Changing a nanobody against a DUF1450 protein

The target is the DUF1450 domain-containing protein from Thermanaerosceptrum fracticalcis.

Target sequence: MGVRGMVVMEKITVEMCVGTSCHLYGALDLAQVIEEVNMKYPERLEIISRTCLGKCGKGPNVLLAGKLLERITPEELRNEIIQLLRKKEKENESR

Starting nanobody, numbered sequentially along the chain: QVQLVESGGGLVQAGGSLRLSCAASGSVSSISFWGWYRQAPGKQRELVAAIIGRTIIDYADSVKGRFTISRDNAKNTVYLQMNSLKPGDTAVYYCNLLMKYDGREYDYWGQGTQVTVSS

Folding the sequences together gives this model.
């Protein structure tokens, strides 16, 4: 069911690497951030989990809208997501 | 301390269904990985399905569309609904809980429950 007059915002993809034993605890901290943002900004994120079958050397990693964020901290990830959400809102307002 | 108690395994014919349960005896942090691994004889243990945090779910490719993981916070239990079972799903299934709590990291395993799928 659509909403009359609703501005449709393209969802931001957040891909997180799960299942790698080397960085799993760090990935849990990142998952918490992603969930907190998703709760505050519902319907704005598309969350994709990935099984990491390769090398553990540069985790924990996140692909945010296709951009690889290596060894990112939870606070840095939160800031990156919020900045991108604000950028998308400004782009939509300019339409 | 957390203890994990698995149940629900057994023998089932191909095409059948089973539901596994894993009840935790203590508090489970919201910063957690809670899920299922399986190990067949002569094979390495593999991830089947997991809930990361509250809402993020991952499945092995081999079970997507057939298995569903869910969690009941009131019962402090994670479930694995296994439908359309195949002989290749035969394994011992292990509940695993990784969590961070009060700055510490914890890794708990259940004892395992046998699932056998006959043709």
């Amino acid at each position: 069911m659509g909403v009359r007059g609703m501005v449709v915002m393209e969802k931001i993809t957040v891909e997180m690497c799960v299942g790698t034993s080397c960085h799993l605890y760090g990935a849990l901290d990142l998952a918490q951030v992603i969930e907190e943002v998703n709760m505050k900004y519902p319907e704005r994120l598309e969350i994709i989990s990935r099984t990491c079958l390769g090398k553990c050397g540069k985790g924990p990693n996140v692909l945010l809208a296709g951009k690889l964020l290596e060894r990112i901290t939870p606070e840095e990830l939160r800031n990156e997501i919020i900045q991108l959400l604000r950028k998308k809102e400004k782009e939509n307002e300019s339409r | 301390q957390v203890q994990l108690v698995e149940s629900g395994g057994g023998l089932v014919q191909a095409g059948g269904s089973l539901r596994l349960s894993c009840a935790a005896s203590g508090s489970v942090s919201s910063i957690s990985f809670w899920g299922w691994y399986r190990q067949a004889p002569g094979k390495q243990r593999e991830l089947v399905a997991a809930i990361i945090g509250r809402t993020i779910i991952d499945y092995a490719d081999s079970v997507k569309g057939r298995f569903t993981i869910s969690r009941d916070n009131a019962k402090n239990t994670v479930y694995l609904q296994m439908n359309s079972l195949k002989p290749g799903d035969t394994a011992v299934y292990y509940c695993n809980l990784l969590m961070k709590y009060d700055g510490r990291e914890y890794d708990y395993w259940g004892q395992g429950t046998q699932v056998t799928v006959s043709s």

All structures and outcomes described here were computed, and none was measured in an experiment.

The first candidate combined S32W in CDR1 with L98D in CDR3, and computed binding fell sharply. The binder's L98 had rested against target L24 and Y25, while its S32 only grazed target L28. The model could not place this candidate reliably. A charge on that hydrophobic patch could have been costly, as could the bulky tryptophan, and both changes were dropped.

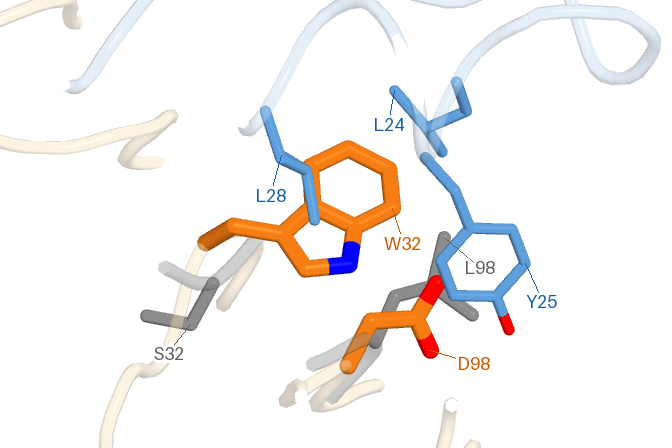
S32W and L98D are laid onto the earlier pose near target L24, Y25 and L28, with old side chains in gray, new ones in orange and target residues in blue. Here and below, any dashes link polar atoms that lie close in one sampled model; the discussion ignores those that don't recur across predictions.

S32R alone made the nanobody far less likely to bind, by the model. The serine's light touch on target L28 gave way to an uncertain pose. A long, charged side chain may fit poorly beside that leucine. The starting design remained the incumbent, the best so far.

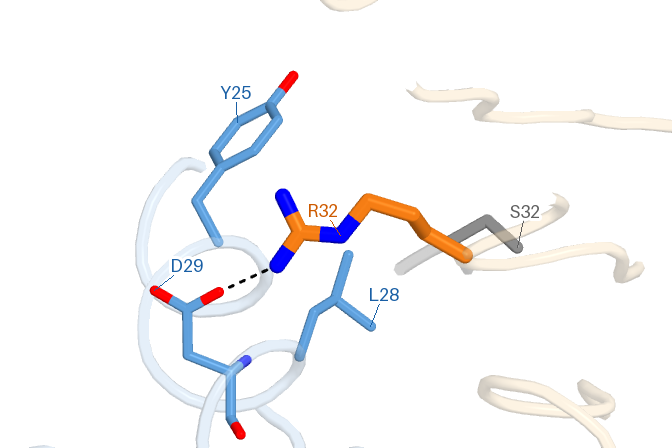
S32R is shown with target Y25, L28 and D29.

I57F, in CDR2, left predicted binding about level and was not kept. The isoleucine had hydrogen-bonded to target S49 through its backbone, whereas the phenylalanine only brushed that residue. Neither side chain appeared to contribute much.

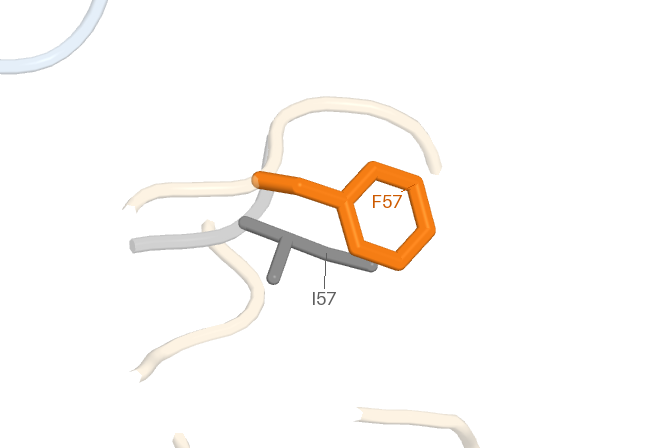
I57F is shown with no target residue close enough to draw.

The next CDR2 change, D58T, was predicted to boost binding. Aspartate had packed against V18 and S49 on the target's strands and hydrogen-bonded to S49 and T51. Threonine preserved the packing and bonded to the backbone of S49. A small, neutral side chain probably cost less to bury there than a carboxylate, while still offering a hydroxyl. This candidate became the incumbent.

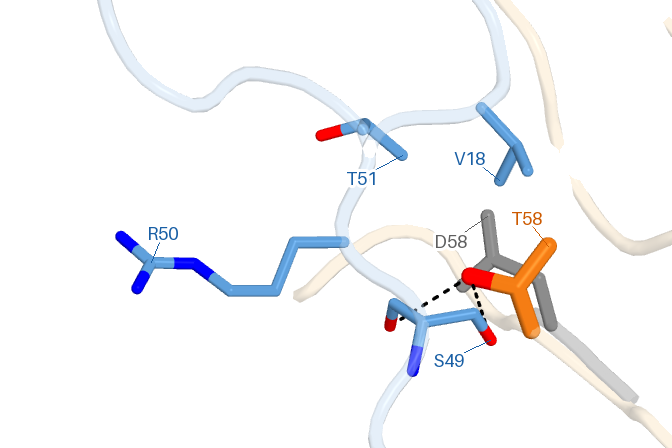
D58T is shown with target V18, S49, R50 and T51.

Pairing G53L in CDR2 with E105D in CDR3 underperformed in silico. Glycine had hardly reached target E35, while leucine lay against A31, Q32 and E35. Both acids at binder position 105 touched target Y25, but the binder's K100 and Y106 lost their contacts with that tyrosine. Those losses may have outweighed the new packing, though neither change could be blamed individually. Both were discarded.

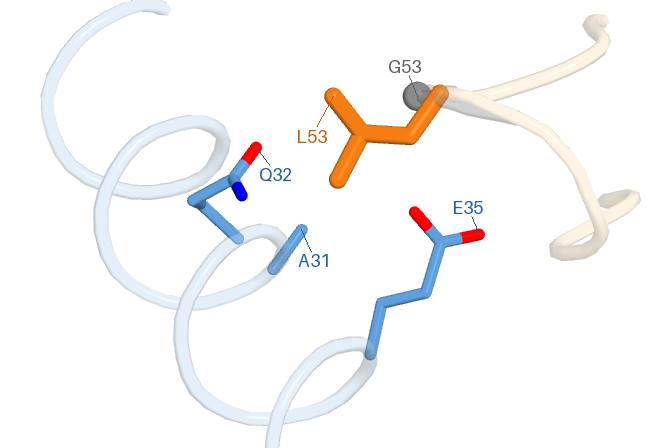
G53L is shown with target A31, Q32 and E35.

With I52L in CDR2, computed binding hardly moved. Leucine retained the contact with target V18 and added A31, and the binder's I56 reached target I34. One aliphatic side chain seemed as suitable as the other, and the incumbent stayed.

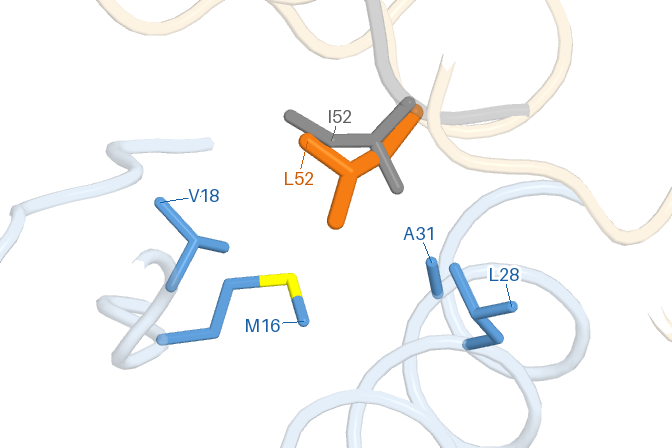
I52L is shown with target M16, V18, L28 and A31.

I52L together with G53I was expected to enhance affinity. The binder's L52 now met target V18, L28 and A31, and I53 covered A31, Q32 and E35, where glycine had offered almost nothing. Binder I56 gained a backbone hydrogen bond to E35, although I57 lost its bond to S49. Since I52L alone had been neutral, the gain probably came from isoleucine filling space against the target helix, perhaps helped by its new neighbor. Both changes were carried forward.

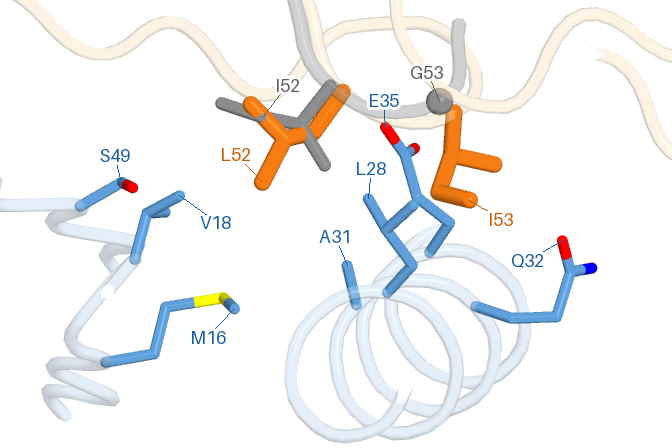
I52L and G53I are shown with target residues including V18, L28, A31, Q32 and E35.

T55I, also in CDR2, made no appreciable difference in silico and was set aside. Isoleucine replaced the threonine's side-chain hydrogen bond to target E35 with packing, while the backbone bond survived. The hydroxyl therefore seemed dispensable.

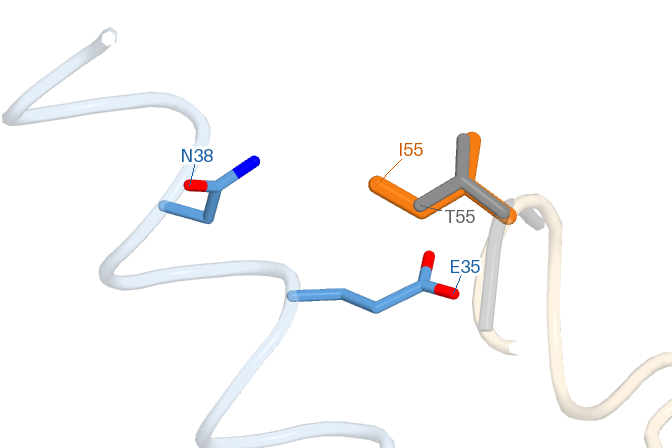
T55I is shown with target E35 and N38.

Computed binding dropped steeply for the candidate carrying L52R and I56T. The binder's L52 had been lodged against target V18, L28 and A31, and its I56 against A31, I34, E35 and I47. No dependable pose emerged afterward. Adding a charge and a hydroxyl to this largely nonpolar region was a plausible cause, but their effects could not be separated. The incumbent was retained.

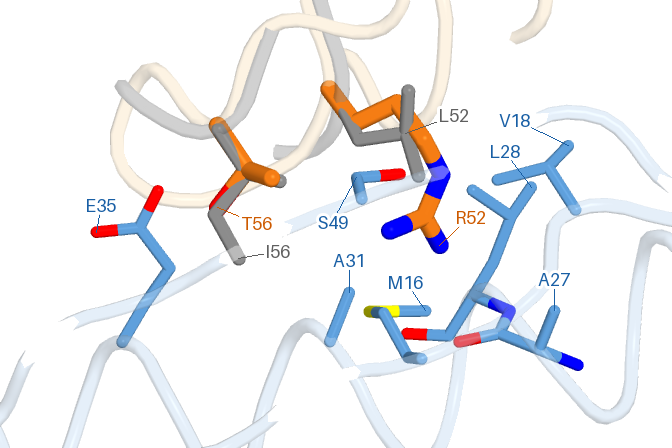
L52R and I56T are laid onto the earlier pose near target M16, V18, L28, A31 and E35.

S32I left the nanobody about as likely to bind, by the model. Isoleucine packed against target Y25 and L28, where serine had made only a glancing contact. The site apparently tolerated a moderate hydrophobic residue better than arginine, yet the extra contact brought no clear benefit, so serine stayed.

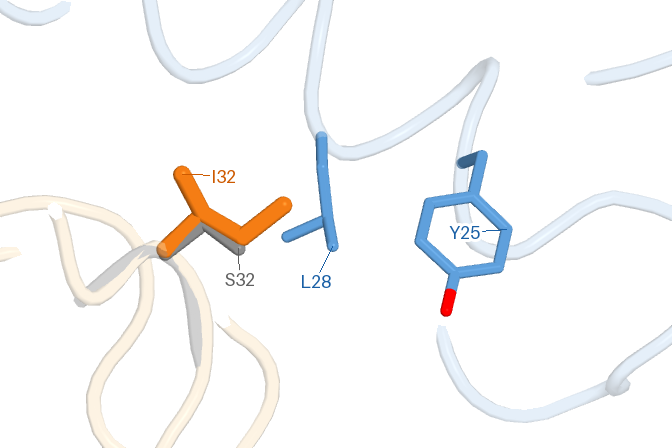
S32I is shown with target Y25 and L28.

The combination of I53V and T58I was predicted to diminish binding. Valine touched the same target residues as isoleucine, A31, Q32 and E35, with a smaller side chain. Binder I58 spread across target V18, S49, R50 and T51 but gave up the hydrogen bond to the S49 backbone. Looser filling at the helix or the missing hydroxyl could have explained the decline. Neither change was adopted.

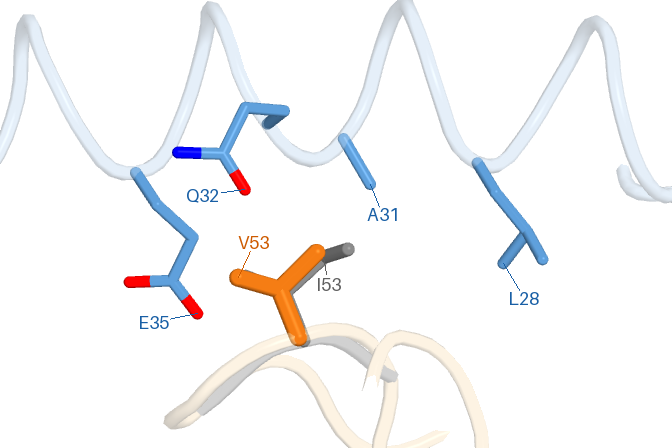
I53V is shown with target L28, A31, Q32 and E35.

A candidate with F33W in CDR1 and L52W in CDR2 roughly matched the incumbent in silico. The pose shifted, with binder residue 33 leaving target L24 and L28 for V18, and W52 lying against M16, A31, I34, E35 and I47. Framework residues made new contacts, including a hydrogen bond from Y37 to target H23, while binder I53 and T55 each lost an interaction with E35. The large rings seemed to trade one fit for a comparable one and were not kept.

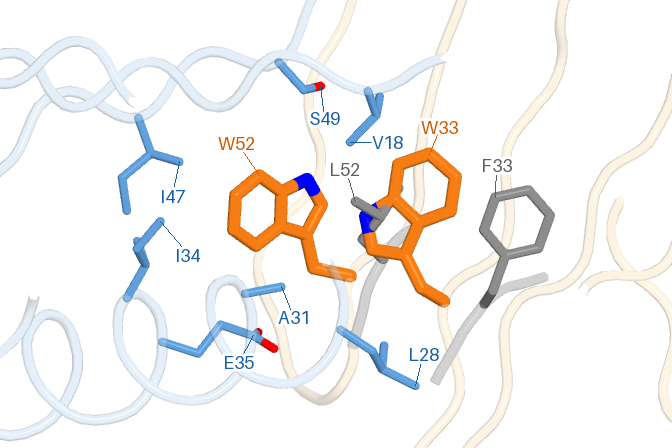
F33W and L52W are shown with target residues including V18, L28, A31, I34 and I47.

I56Q with Y59F, both in CDR2, was expected to reduce affinity greatly, and the model found no convincing placement. The binder's Y59 had scarcely touched target T51, whereas its I56 had nestled among A31, I34, E35 and I47. That made the polar glutamine the likelier culprit, though it was not tested alone. The pair was rejected.

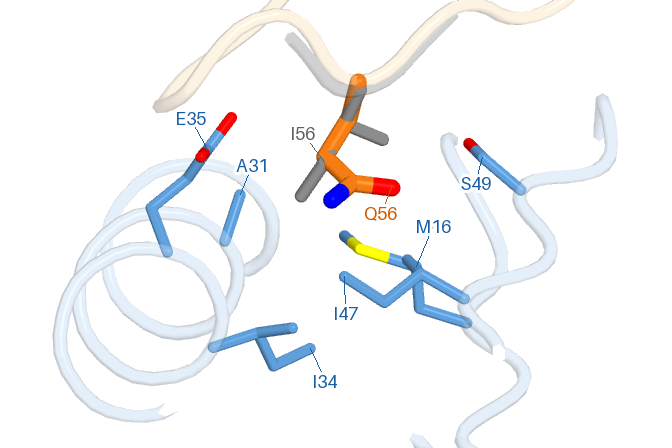
I56Q is laid onto the earlier pose near target A31, I34, E35 and I47.

On its own, E105D left computed binding essentially unchanged and was passed over. The shorter acid still leaned on target Y25, suggesting that glutamate's extra length added little.

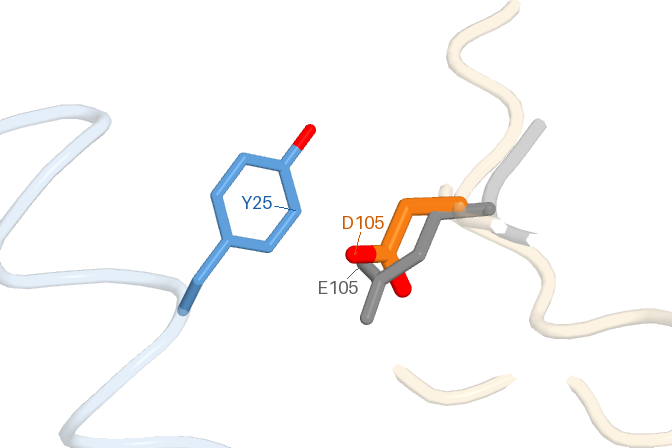
E105D is shown with target Y25.

After L52S, the candidate underperformed the incumbent by a wide margin in silico. Serine hydrogen-bonded to target E35 but lost the leucine's packing against V18, L28 and A31. The pose moved, pulling binder I53 off A31 and Q32 and binder F33 off L24. This single change suggested that hydrophobic bulk at position 52 helped seat the whole loop, so leucine was retained.

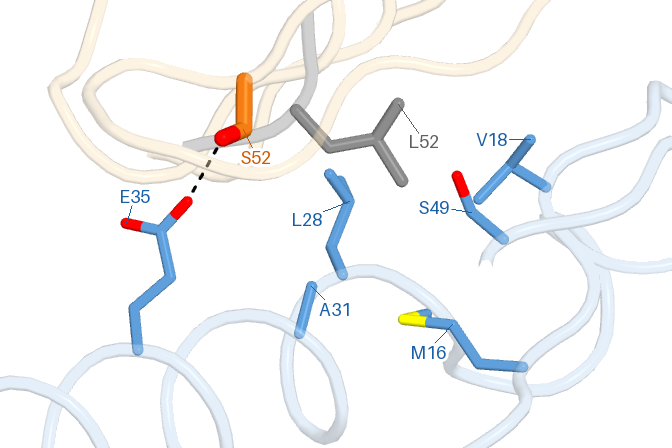
L52S is shown with target residues including V18, L28, A31 and E35.

F33L was predicted neither to boost nor to diminish binding. Phenylalanine had packed against target L24 and L28, while leucine only skimmed them and V18. The binder's I31 and I53 picked up contacts with L28, which may have compensated. The incumbent stood.

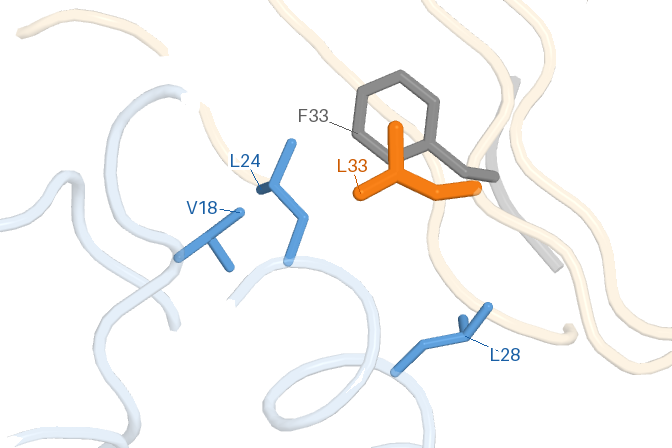
F33L is shown with target V18, L24 and L28.

With E105F, computed binding went up. Glutamate had touched only target Y25, whereas phenylalanine lay across Y25, L28 and D29. An aromatic ring probably suited the tyrosine and leucine better than either acid, and it removed a negative charge near D29. Elsewhere, binder L52 reached target M16, and T58 moved its hydrogen bond from the backbone of S49 to the side chain. The change was kept.

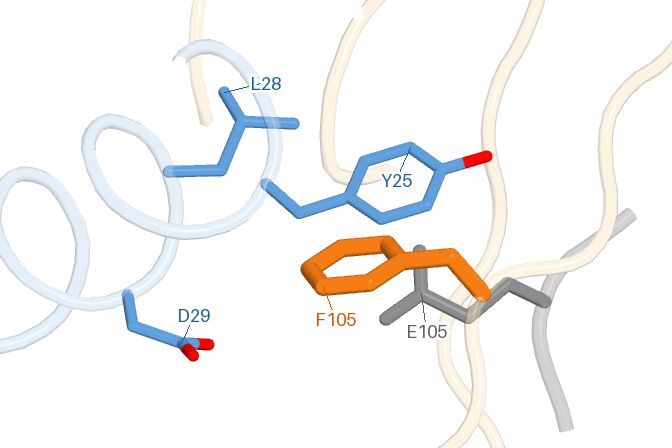
E105F is shown with target Y25, L28 and D29.

That candidate was the best overall, carrying I52L, G53I, D58T and E105F. The model placed it confidently and rated it far more likely to bind than the starting nanobody.

Final sequence: QVQLVESGGGLVQAGGSLRLSCAASGSVSSISFWGWYRQAPGKQRELVAAILIRTIITYADSVKGRFTISRDNAKNTVYLQMNSLKPGDTAVYYCNLLMKYDGRFYDYWGQGTQVTVSS

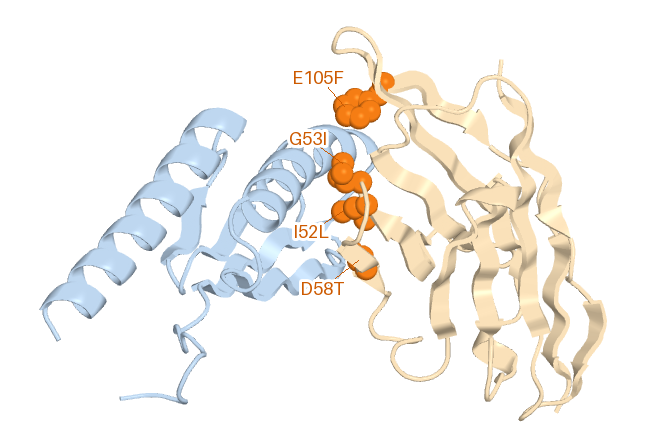
The final complex is shown with the target in pale blue, the binder in pale orange and the changed side chains as orange spheres.

For this target, the predictions favor a hydrophobic CDR2 core. Binder position 52 wants a sizable nonpolar residue such as leucine against target M16, L28 and A31. Isoleucine is favored at 53, over A31, Q32 and E35, and at 56, against A31, E35 and I47. The backbone of binder residues 54 to 56 hydrogen-bonds to E35, and at 58 a small, neutral threonine suits the strand around S49.

At the target's L24, Y25 and L28 patch, the predictions favor an aromatic residue at binder position 105. Binder F33 and L98 also pack there, and K100 forms a salt bridge with D29, although L98 and K100 were never changed alone. Positions 33, 55 and 57 tolerated the hydrophobic replacements tried, without gain. The clearest things to avoid are serine at 52 and arginine at 32. Arginine at 52, polar residues at 56, aspartate at 98 and tryptophan at 32 also look risky, on the weaker evidence of paired changes.